# Designing a minibinder against a Burkholderia ricin B lectin domain-containing protein

Target sequence: MSQYIIEYAAQKNFAIGVTDKMAGKSVVLLDLRKNPDPSKYIWEVQDDFTIALHSSSDNLIIDAANLTDQSPLILSTYDPDNVTKTQKWRYKDSFFKNDTNTKYCIDLDNRKVSDGSTIWVYTSNGSPAQQWILSPYSSQFVEQLTNLK

Starting binder: MREYLKEMLEELGKVEKRAKKKIESGDASDNFYDLLRLLSFMAFVVKDYLKNPNKENEELYKKVLKGYEKIIKVLENSDDELSEDEVKKILKAL

Computed backbone of the complex, before any changes:
Amino acid sequence: MSQYIIEYAAQKNFAIGVTDKMAGKSVVLLDLRKNPDPSKYIWEVQDDFTIALHSSSDNLIIDAANLTDQSPLILSTYDPDNVTKTQKWRYKDSFFKNDTNTKYCIDLDNRKVSDGSTIWVYTSNGSPAQQWILSPYSSQFVEQLTNLK
Amino acid sequence: MREYLKEMLEELGKVEKRAKKKIESGDASDNFYDLLRLLSFMAFVVKDYLKNPNKENEELYKKVLKGYEKIIKVLENSDDELSEDEVKKILKAL
Repeated sequence: MSQYIIEYAAQKNFAIGVTDKMAGKSVVLLDLRKNPDPSKYIWEVQDDFTIALHSSSDNLIIDAANLTDQSPLILSTYDPDNVTKTQKWRYKDSFFKNDTNTKYCIDLDNRKVSDGSTIWVYTSNGSPAQQWILSPYSSQFVEQLTNLK
Repeated sequence: MREYLKEMLEELGKVEKRAKKKIESGDASDNFYDLLRLLSFMAFVVKDYLKNPNKENEELYKKVLKGYEKIIKVLENSDDELSEDEVKKILKAL
């Protein structure tokens, strides 16, 4: 199972994460310079298309309130026997599209690149707000250890 | 092994707190932010190795261990305030 930082493609040092590691809490854009704790922004992309917060004692996954435009992303408790359509996301070509309805993807609210910005469900449109880099955690950190300048 | 890794996590946490104090004072260069991310990553790798001692995690741990030993050496005579020169030495040594 591979561990990733889900980086906003258009702006370095911003990634998908959480401020609170609790079910029902928002999944937001984090400024990694202000939020150095990797337990808040390292994700496991699982074989059932769920995206789990790494090292979560509560087994938390990315979910959406609804599968409709502007529905915010939230954390939910993972139940492997009952994965719903709002919890399944496929990564391809920089996009996280919903597994059940590919019309919808993970989108940054109005391309607002700031700490804590809303991440939500939106109709796929190919814009920068919908483009993410899935950076392998191990790979990226080896690069950081050797190329910090 | 497990005791050493826990001691290592504790020591990394101490250096993280020192970097955070400098950042919170508002007088920290970008090097302090880079150090904090490095330290947080090193701690995370050690935690992963504790949980899942597989070959890939062991290889990452070995790199972290080398970096940890250099950090401890740079800071062996350091007081509680982390200096710009100490941070630069750490980042250059890795």

All structures and binding effects described here are computed, not measured.

## Design 1

What do R37M and F44N do to the binder?

Prediction: Affinity falls, and the complex cannot be modelled with confidence. In the parent (the best design so far), helix 2 uses Arg37 to hydrogen-bond to target Asn13, and Phe44 to cover target Pro38, Ser39, Ile42, His54 and Tyr137. Small, polar asparagine probably covers that patch poorly, though either change could be responsible.

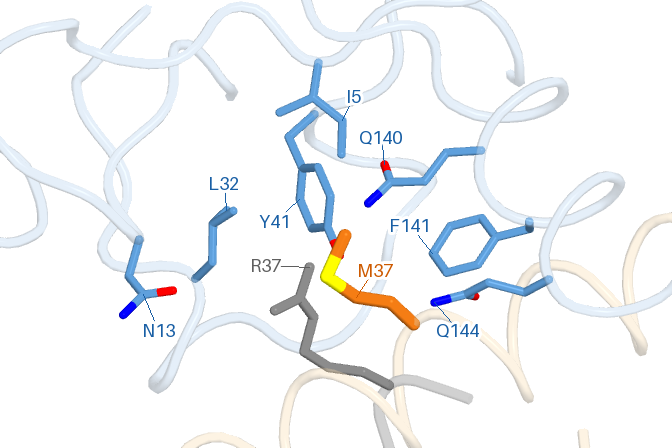
R37M near target Asn13 and Leu32, with the old side chain gray, the new one orange and target residues blue. These views use one predicted model apiece and draw its polar contacts as dashes; only those that persist from model to model count as bonds in the text.

## Design 2

How does F44I fare with L60Y?

Prediction: The effect is negative, with no reliable pose. Isoleucine lacks Phe44's flat ring, while tyrosine adds bulk where Leu60, in helix 3, meets target Ser138. Either could spoil the fit.

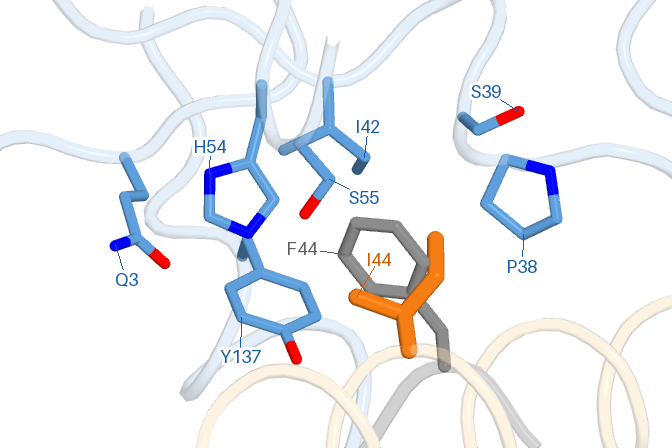
F44I among target Pro38, Ile42, His54 and Tyr137.

## Design 3

What follows from R37Y and L91I?

Prediction: Affinity drops, and the binder's placement is uncertain. Leu91, in helix 4, only grazes target Leu148, so the likelier cause is a rigid ring replacing flexible Arg37 against target Leu32.

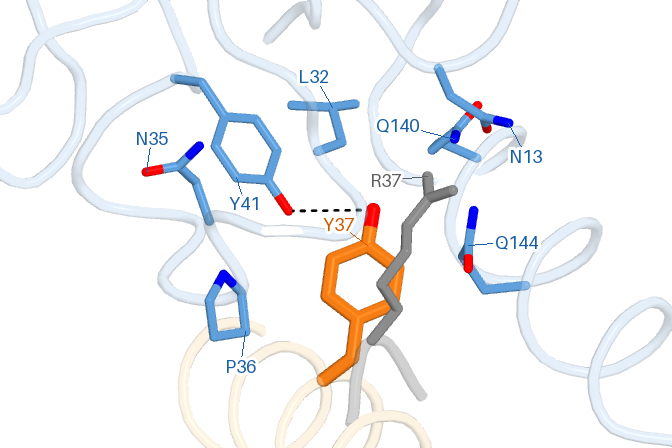
R37Y near target Asn13, Leu32 and Pro36.

## Design 4

What happens with L36P and R37L?

Prediction: The effect is negative, and no dependable complex emerges. Binder Leu36 normally rests on target Pro36. Proline lacks the backbone NH that a helix needs and may distort helix 2, so this says little about Leu37 alone.

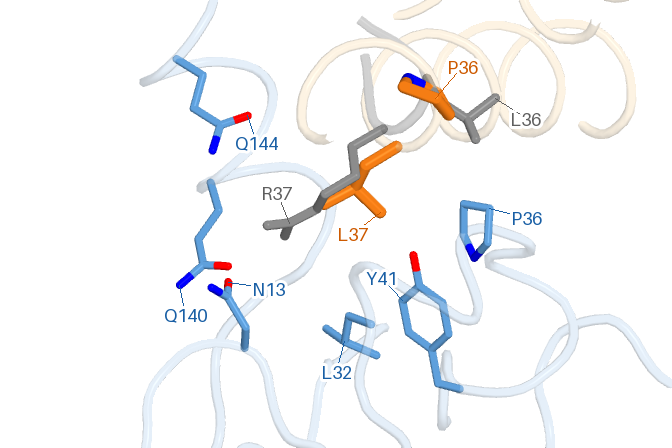
L36P and R37L beside target Leu32 and Pro36.

## Design 5

How do F41Y and F44R affect binding?

Prediction: Affinity falls, leaving the pose in doubt. Binder Phe41 lies against target Tyr137, Phe141 and Leu145. Adding a hydroxyl there and a charge at 44 may disturb two neighbouring, largely nonpolar contacts.

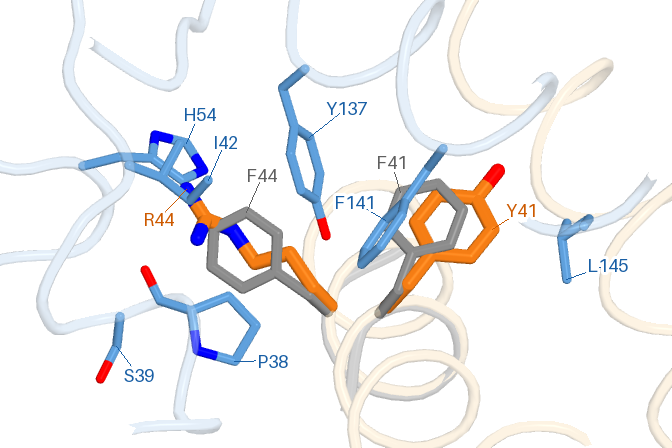
F41Y and F44R laid onto the parent's pose, near target Pro38, His54, Tyr137 and Phe141.

## Design 6

What comes of F44L with V45I?

Prediction: Affinity is about level, so the parent stays. Leu44 keeps target Pro38, His54 and Tyr137 but loses Ser39 and Ile42. Next door, Val45 hardly reaches target Tyr137, whereas Ile45 meets both it and Phe141. Binder Leu38 and Met42 also gain contact with Phe141, so gains may offset losses.

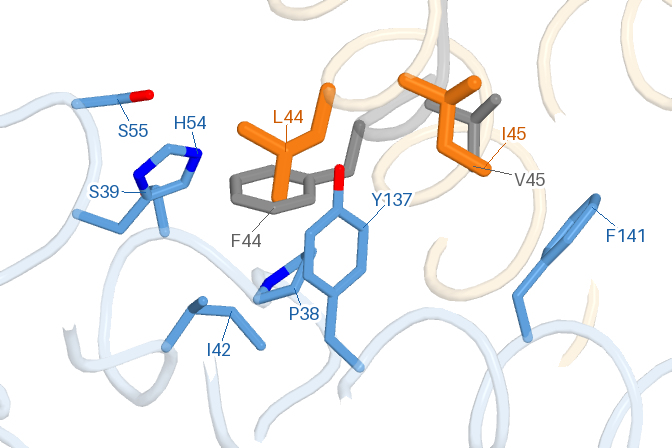
F44L and V45I near target Pro38, His54, Tyr137 and Phe141.

## Design 7

Do S40R and L94E make a difference?

Prediction: The effect is neutral, and neither is kept. Arg40 touches target Pro36 and Pro38 as serine did, while the binder's last residue loses a faint contact with target Leu145. Binder Arg37 switches its hydrogen bond from target Asn13 to Gln140, and Asp48 loses its bond to target His54, with no apparent net cost.

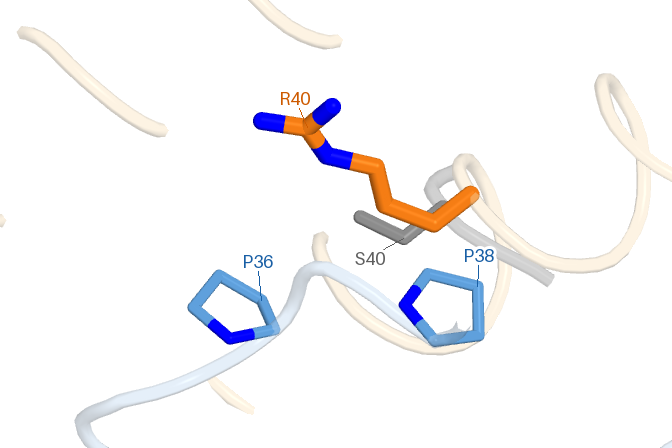
S40R beside target Pro36 and Pro38.

## Design 8

What about S40D and F41L?

Prediction: Affinity declines, and the model finds no convincing pose. Aspartate puts a charge close to target Pro36 and Pro38, which offer no opposite charge. Leucine removes the ring facing target Tyr137 and Phe141. Either may be to blame.

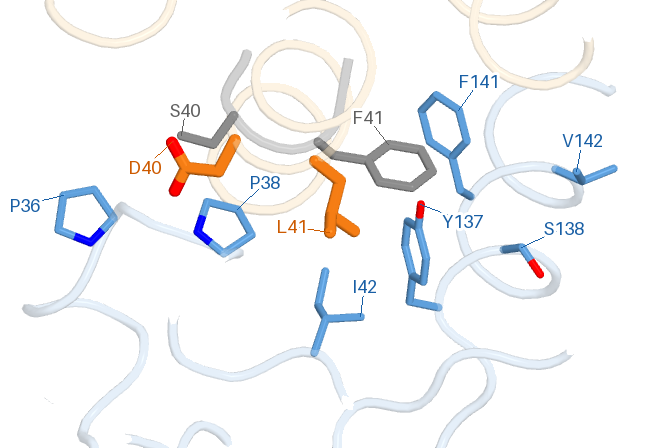
S40D and F41L near target Pro36, Pro38, Tyr137 and Phe141.

## Design 9

Where do K20R and F44Q lead?

Prediction: The effect is negative, with an unreliable pose. Lys20, in helix 1, has no lasting target contact, which points to Gln44. Like asparagine and arginine, it probably suits the patch around target Pro38 and Ile42 poorly.

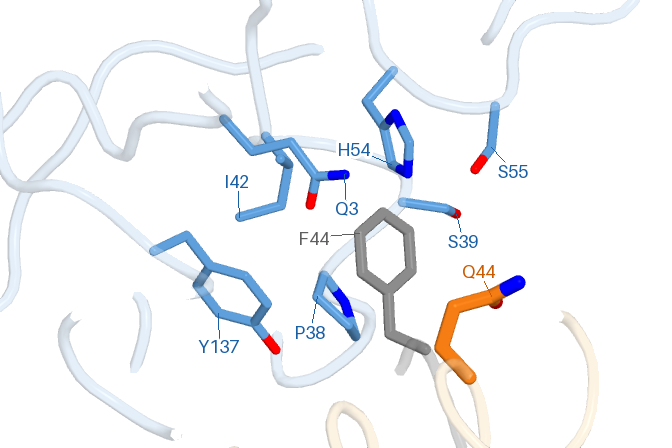
F44Q among target Pro38, Ile42, His54 and Tyr137.

## Design 10

What is the effect of V15I and R18K?

Prediction: Affinity is essentially unchanged, and the parent stands. Both are conservative changes in helix 1, and neither position holds a contact with the target before or after.

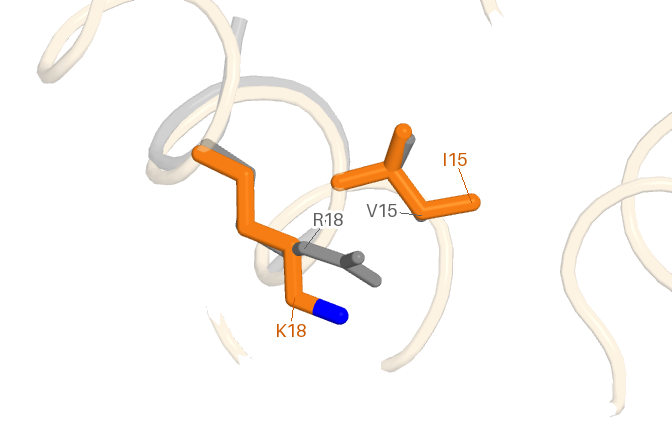
V15I and R18K, with no target residue close enough to draw.

## Design 11

How does R37L fare with F41Q?

Prediction: Affinity rises, and this becomes the parent. Leu37 gives up arginine's bond to target Asn13 but nestles against Leu32 and Pro36, a natural setting for a nonpolar side chain. Gln41 still touches target Tyr137 and Phe141, trades Leu145 for Pro38, and adds a hydrogen bond to target Tyr41 and a backbone one with Tyr137.

Glutamine seems to supply polar pairing that phenylalanine cannot, though the two changes share the credit. Leu37's presence here also suggests that proline was the trouble in design 4.

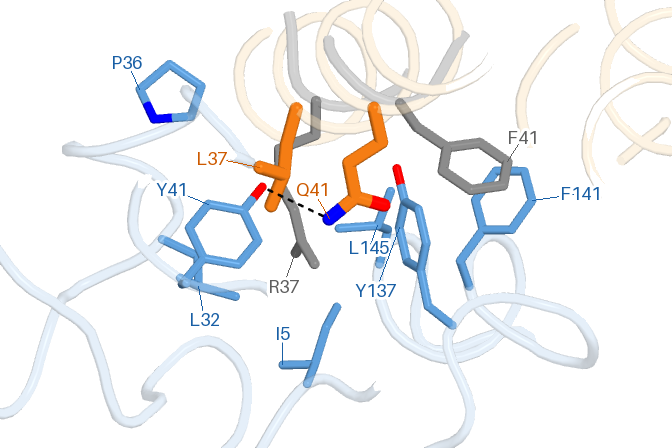
R37L and F41Q near target Leu32, Pro36, Tyr41 and Tyr137.

## Design 12

What do D48E and E59R bring?

Prediction: The effect is positive, and both carry forward. In this parent, Asp48 only hydrogen-bonds to target His54. Glu48, one carbon longer, also lies against it, a plausible gain even as Gln41 loses target Pro38 and Phe44 loses target Ser39. Position 59 in helix 3 makes no steady contact either way, so contacts cannot explain any part it plays.

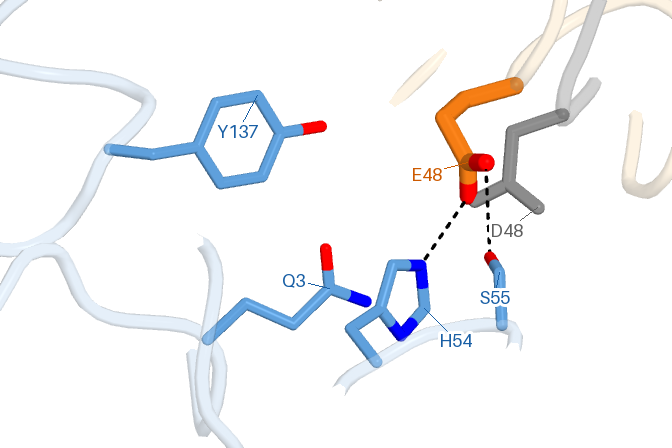
D48E near target His54 and Tyr137.

## Design 13

What happens with Y33I and V64I?

Prediction: Affinity falls sharply. Binder Ile33 still touches target Arg33, and Ile64 firms up valine's marginal contact with target Leu145. However, binder Asp30 loses its packing against target Arg33, and Leu37 loses target Leu32. Tyrosine's broad ring may help seat this end of helix 2, though added bulk at 64 could also shift it.

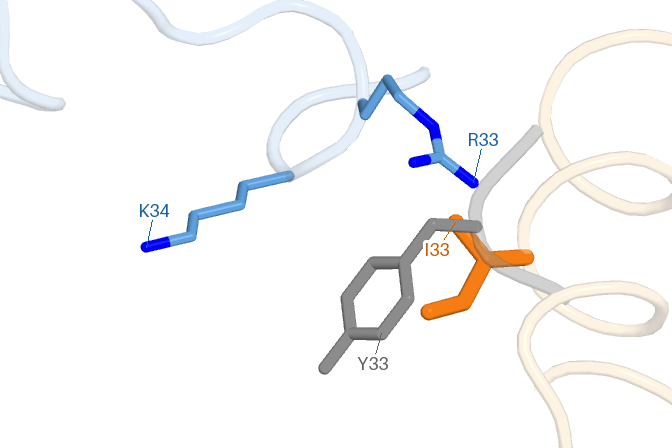
Y33I beside target Arg33 and Lys34.

## Design 14

How do K63I and L91F perform?

Prediction: Affinity rises, giving a new parent. In helix 3, Lys63 touches only target Val142, while Ile63 also reaches Leu145 and Thr146. A branched, nonpolar side chain probably suits this face of the target helix better than a charged one. Binder Leu38 also gains target Phe141. Position 91 has no stable target contact before or after, but an indirect contribution remains possible.

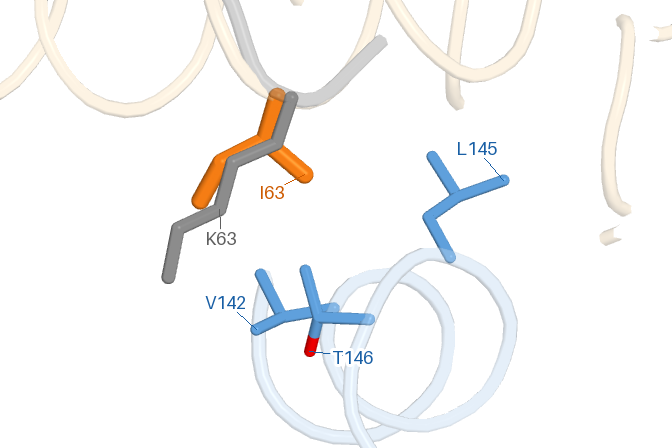
K63I against target Val142, Leu145 and Thr146.

## Design 15

What results from Q41A and L60A?

Prediction: The effect is strongly negative. Ala41 touches target Phe141 but cannot keep the hydrogen bond to target Tyr41, and Ala60 loses target Tyr137, meeting Ser138 and Ser139 instead. The binder shifts: Leu38 and Val45 both leave target Phe141, and Leu38 also leaves Leu145. The larger side chains probably help hold it in register.

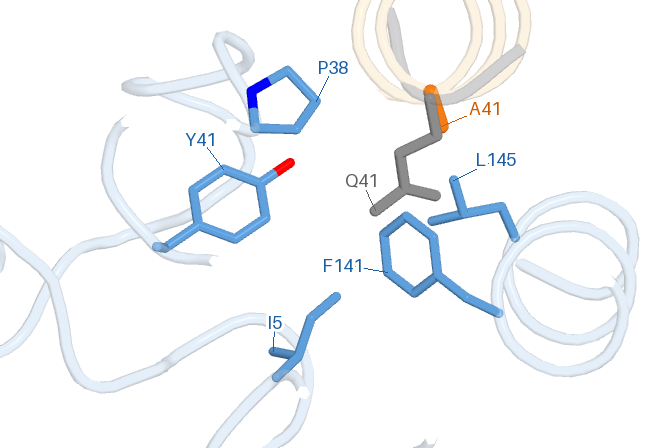
Q41A near target Pro38, Tyr41 and Phe141.

## Design 16

What do L37I and L60I do?

Prediction: Affinity drops steeply. Ile37 keeps target Leu32 but exchanges Pro36 for Arg33. Ile60 keeps target Ser138 but loses Tyr137, and Ile63 loses target Thr146. New contacts from Gln41 to target Tyr137 and from Met42 to target Phe141 do not compensate. Isoleucine branches nearer the backbone than leucine, so shape probably matters at one or both positions.

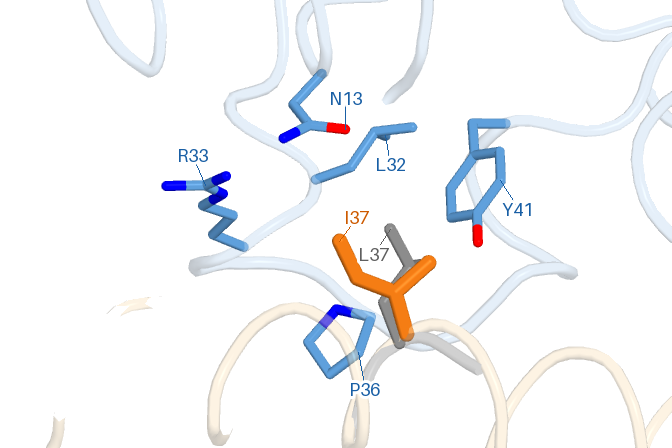
L37I near target Leu32, Arg33 and Pro36.

## What the target wants

Design 14 is the best overall, carrying R37L, F41Q, D48E, E59R, K63I and L91F. Its interface is confidently modelled, and its predicted affinity is far above that of the starting binder.

Final binder: MREYLKEMLEELGKVEKRAKKKIESGDASDNFYDLLLLLSQMAFVVKEYLKNPNKENERLYKIVLKGYEKIIKVLENSDDELSEDEVKKIFKAL

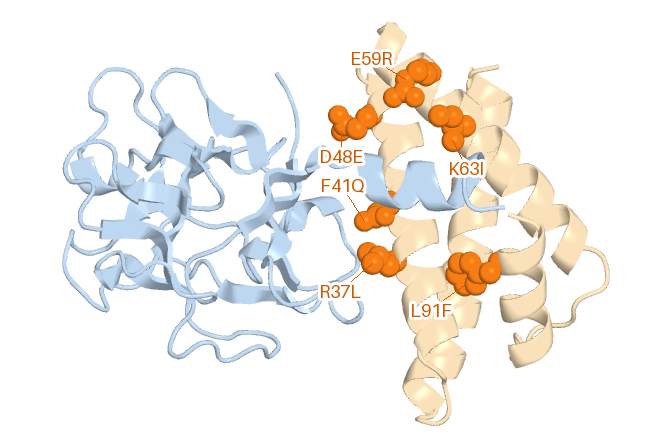
The final complex, with the target pale blue, the binder pale orange and side chains that differ from the start as orange spheres.

The predictions favor a largely nonpolar helix 2 with well-placed polar partners. Leu36 and Leu37 cover target Pro36, with Leu37 also meeting Leu32. Leu38 and Val45 meet target Phe141, and Phe44 spans target Pro38, Ile42, His54 and Tyr137. Gln41 hydrogen-bonds to target Tyr41, and Glu48 to target His54. Around target Arg33, Tyr33 provides a ring while Asp30 and Asp34 form salt bridges. In helix 3, the predictions favor Leu60 against target Tyr137 and Ser138, and Ile63 against target Val142, Leu145 and Thr146.

They argue against proline at 36, aspartate at 40, polar residues at 44, loss of the ring at 33 and alanine at 41. Similar chemistry is no guarantee, since isoleucine at 37, 44 or 60 appears only in designs predicted to bind less well. Every change was tested in a pair, so these preferences for single positions remain inferences.